Scientist: The target is a Streptomyces alpha-1,4-glucan:maltose-1-phosphate maltosyltransferase C-terminal domain-containing protein: MRDLHFHHADKDEVIVYSKRSGSNTVLVVANLDPHHTQEATVSLDMPQLGLDWHESVPVCDLLTGETYHWGRANYVRLEPGRRPAHVFSVLRPSTPQIGGSPTT

The starting antibody Fv, numbered sequentially along each chain, with H: and L: marking heavy and light residues and target residues unprefixed, is: VH: QVQLQESGPGLVKPSETLSLTCTVSGGSKDGYRGSWIRQPPGKGLEWIGYINSVGNTDYNPSLKSRVTISVDTAKNQFSLNLNSVTAADTAVYYCARIQPPPGGPGVATPALAVWGQGTPVTVSS VL: DIVMTQSPLSLPVTPGEPASMSCRSSQSTLTSNGLVFLDWYLQKPGQSPQLLIYLLDLRASGVSDRFSGSGSGTNFTLKISRVEAEDVGVYYCMQGAGTPYTFGPGTKVDIK

The two are predicted to dock like this:
């Protein structure tokens, strides 16, 4: 667990953390409020992900295989009962993807 | 492209309520933070508050007792009500919002990226 | 409230030359994870403000790479590497680290 790192969200009800397991980095964004949708800006501590402050990186949703781009500041919308959390694999250049298709 | 337009009366009597609406057009509509900012004649900018698409608000403490911001997602609008106005509330009123990603979660501009043209409001008898 | 100040309040410039202006906050705009919520806006004469720089040093979409932001602690700087006539207007810094969000008083940039 020494590779667990918490990141910032501008809503108290939104928790953001990353965990490294071997060569894989997982990024979790969760709404802890079971009753209300939360919209938040998520700010990543980019060096803790092995990234420069000015770059963006593809992330892959581990359940759907959909790919998004994440960087220093990110938007999320987390609706209880539909999408209360995201679980992403953080992808790096030339790194095989987790949970399905390669990122573009 | 996303566009914002303020609308409402340009003249309001003292002690009455100032009501303004910001209409959002173009681009993806997903629930984003909408803000109100004002600028008195010849002066700087003052943040009034914001609302997101689910109704979460935060207001400038200097105005909190008199201000309400609301959202109507079906009409792509958010509105400002400022009660009990005085001449000190004379200003150009702007709406603004963040620039979200084109779809889904991801990189955004968490700042006042898109502004309306502004609407002048005078408080006078 | 975080008080923002700016200097100079008036900045005469010559097209083609560099320009620089400062912004200072009364307390840190740094969040616990190392982000600085410091923005710069330009209000051209007769227009609405427009975003130039956010998160200290990121340029907004469509903003020329002539503009750069920097700073640390409570001291921040906006630089224009080569001034153009269209850069005339009032430059405001703003902190977004905590509500109420607050603007500086502005630096008015004019051609000499």
């Amino acid at each position: 667990m020494r590779d667990l790192h918490f990141h910032h969200a501008d809503k108290d009800e939104v928790i953001v953390y990353s965990k490294r397991s071997g060569s894989n980095t997982v990024l979790v964004v969760a709404n802890l409020d079971p009753h209300h949708t939360q919209e938040a800006t998520v700010s990543l501590d980019m060096p803790q992900l092995g990234l420069d402050w000015h770059e963006s990186v593809p992330v892959c949703d581990l359940l759907t295989g959909e790919t998004y781009h994440w960087g220093r500041a990110n938007y999320v919308r987390l609706e209880p009962g539909r999408r209360p959390a995201h679980v992403f694999s953080v992808l790096r250049p030339s790194t095989p993807q987790i949970g399905g298709s390669p990122t573009t | 492209q996303v566009q914002l337009q303020e609308s409402g009366p340009g003249l309001v009597k003292p002690s009455e309520t100032l009501s303004l609406t910001c209409t959002v057009s173009g681009g993806s509509k997903d629930g984003y933070r909408g803000s109100w900012i004002r600028q008195p004649p010849g002066k700087g900018l003052e943040w009034i508050g914001y609302i997101n698409s689910v109704g979460n608000t935060d207001y400038n403490p200097s105005l909190k007792s008199r201000v309400t911001i609301s959202v109507d997602t079906a009409k792509n609008q958010f509105s400002l009500n400022l009660n009990s106005v005085t001449a000190a509330d004379t200003a150009v009123y702007y709406c603004a919002r963040i620039q979200p990603p084109p779809g889904g979660p991801g990189v955004a501009t968490p700042a006042l990226a898109v502004w309306g043209q502004g609407t002048p409001v005078t408080v006078s008898s | 409230d975080i008080v923002m100040t700016q200097s100079p309040l008036s900045l005469p410039v010559t097209p083609g030359e560099p320009a620089s202006m400062s912004c200072r906050s009364s307390q840190s705009t740094l969040t616990s994870n190392g982000l600085v919520f410091l923005d710069w806006y330009l209000q051209k004469p007769g227009q609405s403000p427009q975003l130039l720089i956010y998160l200290l040093d990121l340029r907004a979409s469509g903003v020329s790479d002539r503009f750069s932001g920097s700073g640390s602690g409570t001291n921040f700087t906006l630089k224009i590497s080569r001034v153009e006539a269209e850069d005339v207007g009032v430059y405001y810094c703003m902190q977004g680290a905590g509500t109420p969000y607050t603007f500086g008083p502005g630096t008015k940039v004019d051609i000499k």

Colleague: All structures and binding outcomes here are computed predictions, not measurements.

Scientist: What happens in the first round, with H:G31Y/L:L55Y?

Colleague: H:G31 grazes E39 and Y75, while L:L55 rests against R72. Predicted affinity falls sharply. The model gives no reliable pose, so contacts cannot explain the loss, though either tyrosine may be too bulky.

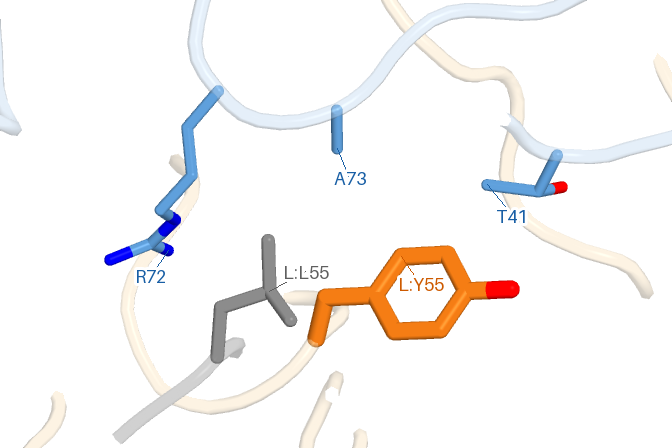
L:L55Y is shown near T41, R72 and A73, with the old side chain gray, the new one orange and target residues blue. Each close-up shows one of several predicted models, with close polar atoms joined by dashes; the text counts only contacts that most of the models share.

Scientist: And H:N56S, in CDR-H2?

Colleague: The asparagine only brushes K11, T37 and Q38. The variant is far less likely to bind, by the model, and the parent sequence stays. Its placement is uncertain, and such faint contacts do not explain so large an effect.

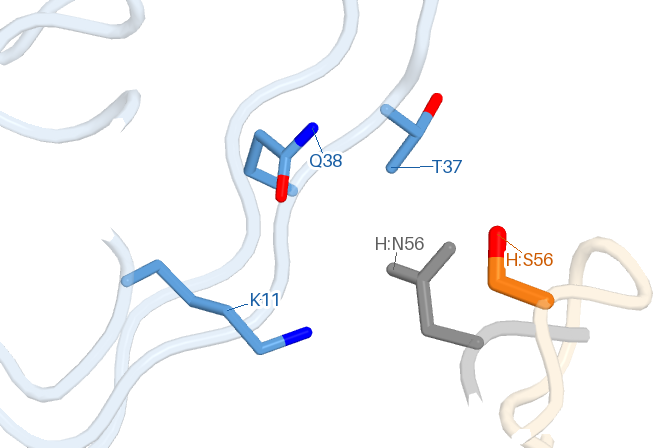
H:N56S is shown beside K11, T37 and Q38.

Scientist: What about H:N52D/L:N33T?

Colleague: H:N52 just reaches E39. L:N33, in CDR-L1, lies against H8 and D45 and hydrogen-bonds to the S43 backbone. The pair is predicted to be advantageous and enters the parent sequence. H:D52 forms a salt bridge with K11, although it sits near the like-charged E39, and L:T33 settles against H7 and H8. The new charge pair may outweigh that repulsion, but neither mutation can be credited alone.

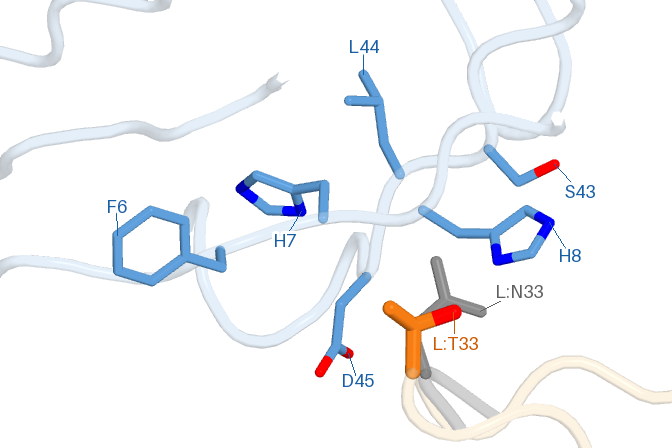
L:N33T is shown among H7, H8, S43 and D45.

Scientist: How does H:D30M/H:Y32R fare in CDR-H1?

Colleague: H:D30 has no lasting target contact, and H:Y32 leans on Y75. The modelled interaction gets much weaker, leaving no dependable pose. Trading an aromatic contact for a flexible, charged side chain could contribute, but so could the methionine.

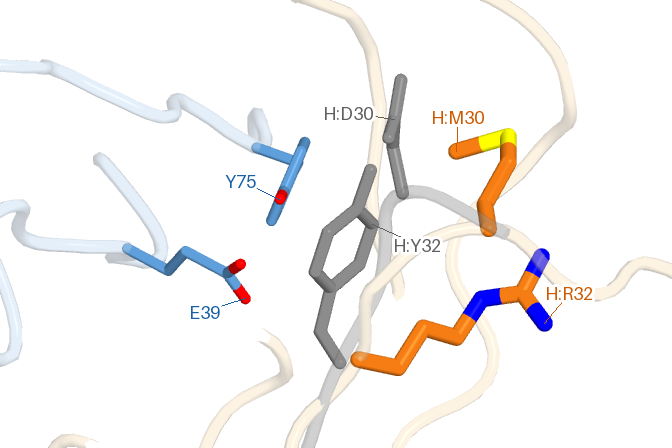
H:D30M/H:Y32R is shown with E39 and Y75.

Scientist: What does H:S53R/H:P105L do?

Colleague: H:S53 hydrogen-bonds to E39 and R77. H:P105, in CDR-H3, nestles against Y68, W70, V76 and H86, with a backbone hydrogen bond to W70. This variant is far inferior by the score. H:R53 keeps only the backbone bond to E39, H:L105 loses W70, and L:L58 parts from H54. Arginine probably cannot reproduce serine's short hydrogen bonds, especially near the positive R77, though the leucine may share the blame.

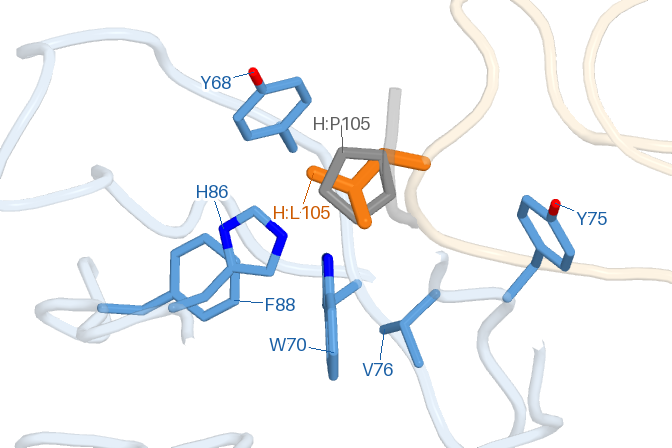
H:P105L is shown against Y68, W70, V76 and H86.

Scientist: And H:P105V by itself?

Colleague: The proline starts on that same largely aromatic patch. Predicted affinity falls, so the parent sequence is unchanged. Valine touches Y68 and W70 but gives up V76, H86 and the backbone bond. Elsewhere, L:T33 gains L44 and L:L58 loses H54. In this background, proline's ring may shape the loop better for the patch.

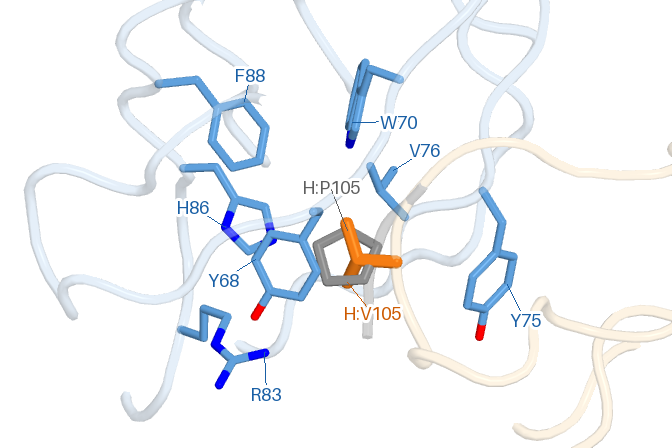
H:P105V is shown with Y68, W70, V76 and H86.

Scientist: What comes of H:Y32H/L:D57T?

Colleague: H:Y32 contacts Y75, and L:D57, in CDR-L2, makes a salt bridge with R72. Replacing both is predicted to be severely damaging. No trustworthy pose emerges. Threonine cannot supply the negative charge, which is a plausible cost, but its effect is not separated from the histidine's.

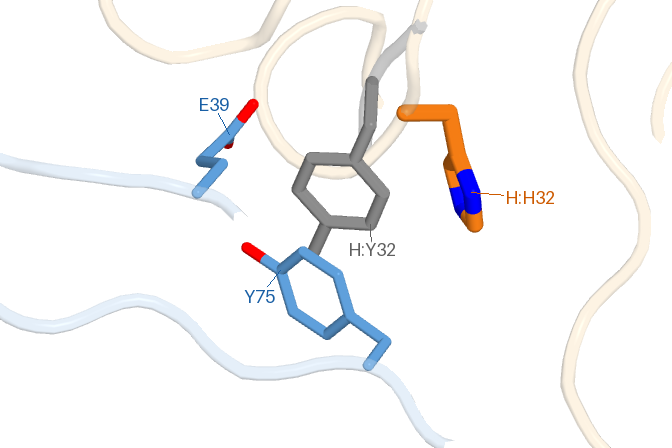
H:Y32H is laid onto the parent's pose near E39 and Y75.

Scientist: How about L:L35N/L:F37K, both in CDR-L1?

Colleague: L:L35 sits against S43, W53 and R72, and L:F37 against H8. The pair is predicted to be tolerated, with about the same result as the parent sequence, and is not carried forward. L:N35 keeps S43 and R72, loses W53 and hydrogen-bonds to the L44 backbone, while L:K37 only skims T41 and S43. The new bond may offset the lost packing.

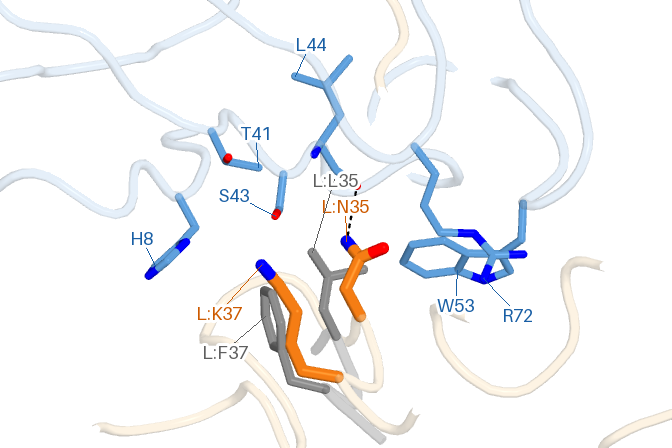
L:L35N/L:F37K is shown with H8, S43, L44, W53 and R72.

Scientist: What happens with L:L58E?

Colleague: This CDR-L2 leucine lies against H54 and R72. Predicted affinity rises, and the mutation joins the parent sequence. Glutamate makes a salt bridge with R72, and L:T33 picks up L44. An acid probably suits this spot because it complements the arginine's charge, which leucine cannot do.

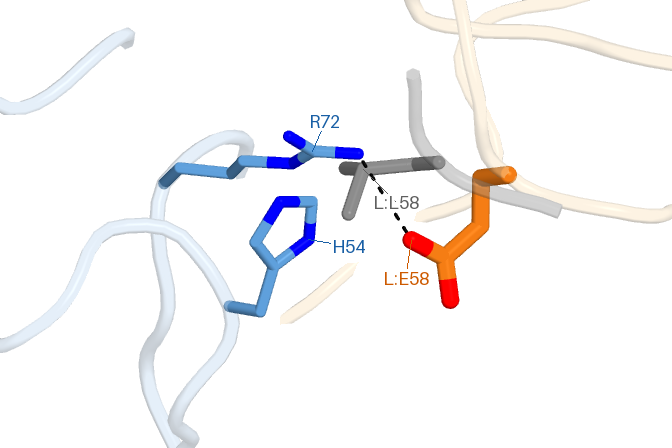
L:L58E is shown beside H54 and R72.

Scientist: And the round with H:P100G/H:P105A?

Colleague: H:P100 makes no persistent target contact. H:P105 now touches Y68, V76 and H86 and retains its backbone bond to W70. The modelled interaction gets weaker. H:G100 also stays clear of the target, and H:A105 reaches only Y68. Alanine may be too small for the patch, and removing both prolines may loosen CDR-H3.

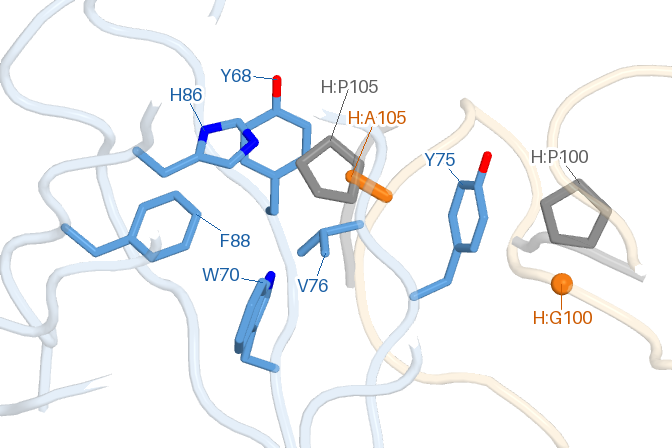
H:P100G/H:P105A is shown with Y68, W70, V76 and H86.

Scientist: What about H:P110L/L:L35K?

Colleague: H:P110 rests on T41 and A73, and L:L35 on S43, W53 and R72. By the model, the variant is much less likely to bind, and it cannot be placed with confidence. Lysine might be repelled by R72, or leucine might disturb CDR-H3, but both are conjectures.

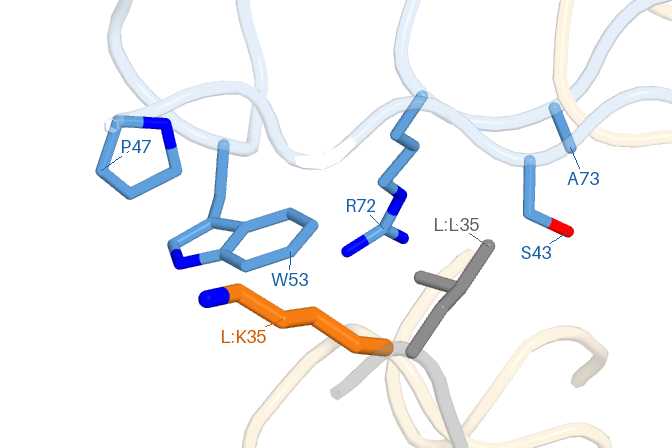
L:L35K is laid onto the parent's pose near S43, W53 and R72.

Scientist: How does H:P101F/H:V107I turn out?

Colleague: H:P101 touches Y75. H:V107 lies on W70, pairs backbone to backbone with H69 and makes a backbone hydrogen bond to N74. Predicted affinity falls steeply. H:F101 still meets Y75, and H:I107 contacts H69, W70 and G71, but without those bonds. H:P105 also loses its bond to W70, and H:P110 its contact with A73. The added bulk likely shifts the loop out of alignment with the target's strands.

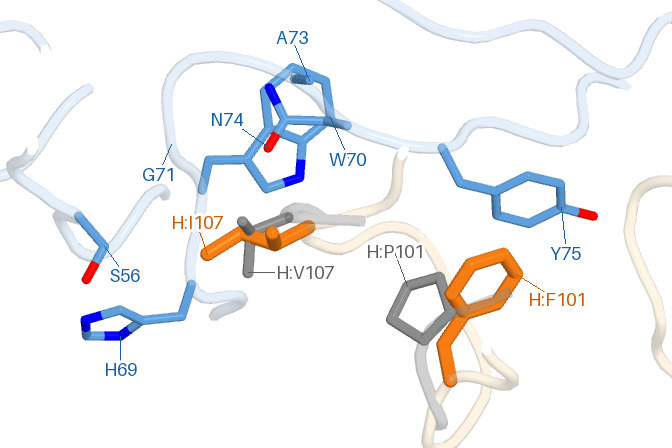
H:P101F/H:V107I is shown with H69, W70, G71, N74 and Y75.

Scientist: What does H:P105V/L:L35V give?

Colleague: H:P105 has Y68, V76, H86 and its bond to W70, while L:L35 has S43, W53 and R72. The variant is superior by the score and becomes the parent sequence. H:V105 lies against Y68 and W70, L:V35 keeps the leucine's partners, and L:T33 gains S43. Since H:P105V alone is damaging in an earlier background, the gain may come from L:L35V or from the combination, which now includes L:E58. The contacts do not settle which.

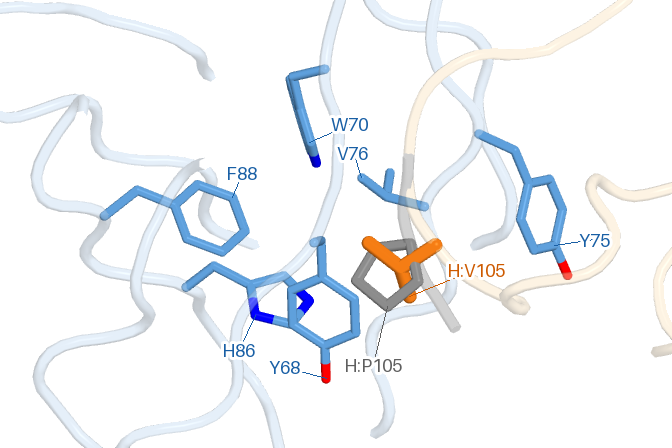
H:P105V is shown near Y68, W70, V76 and H86.

Scientist: And H:Y32R on its own?

Colleague: In this parent, the tyrosine only grazes E39. The mutation is predicted to be damaging, so tyrosine stays. Arginine finds no stable target contact. With so little contact lost, the reason is unclear, though the ring may help support the neighboring loops.

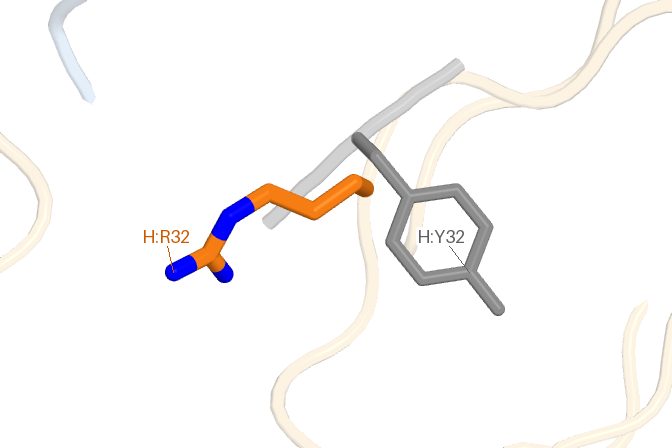
H:Y32R is shown with no target residue close enough to be drawn.

Scientist: Which design comes out best overall?

Colleague: The one carrying H:N52D/H:P105V/L:N33T/L:L35V/L:L58E: VH: QVQLQESGPGLVKPSETLSLTCTVSGGSKDGYRGSWIRQPPGKGLEWIGYIDSVGNTDYNPSLKSRVTISVDTAKNQFSLNLNSVTAADTAVYYCARIQPPPGGVGVATPALAVWGQGTPVTVSS VL: DIVMTQSPLSLPVTPGEPASMSCRSSQSTLTSTGVVFLDWYLQKPGQSPQLLIYLLDERASGVSDRFSGSGSGTNFTLKISRVEAEDVGVYYCMQGAGTPYTFGPGTKVDIK

It is far superior to the start by the score, and its interface is predicted with confidence.

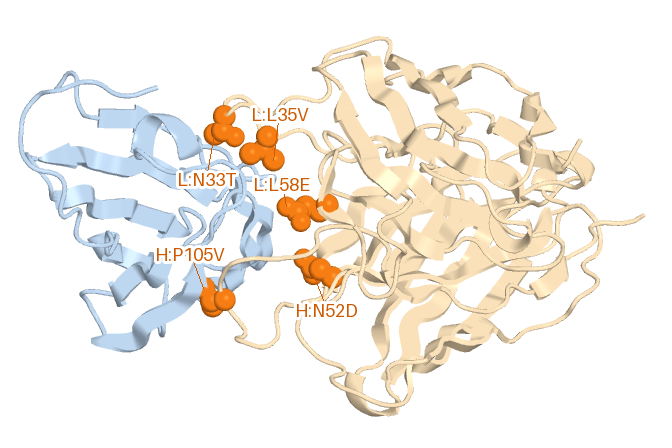
The final complex is shown with the target pale blue, the binder pale orange and side chains that differ from the start as orange spheres.

Scientist: So what does this target want from a binder?

Colleague: The predictions favor a CDR-H3 that pairs with the target's strands, with the backbones of H:G106, H:V107 and H:A108 bonding to Y75, H69 and A73, respectively. Compact nonpolar residues flank that stretch: H:P101 on Y75, H:P110 on T41 and A73, and proline or valine at H:105, depending on background, by Y68 and W70.

They also favor complementary charges, with L:D57 and L:E58 at R72, H:D52 at K11 and H:R33 at D10. Small side chains complete the fit: H:S53 hydrogen-bonds to E39 and R77, L:T33 lies by H7 and H8, and L:V35 meets W53.

Keep H:Y32 and H:N56, despite their faint contacts. The predictions discourage extra bulk or flexibility in CDR-H3, tyrosines at H:31 and L:55, positive charge at H:53 or L:35, and loss of the acid at L:57, though each of those warnings rests on paired mutations.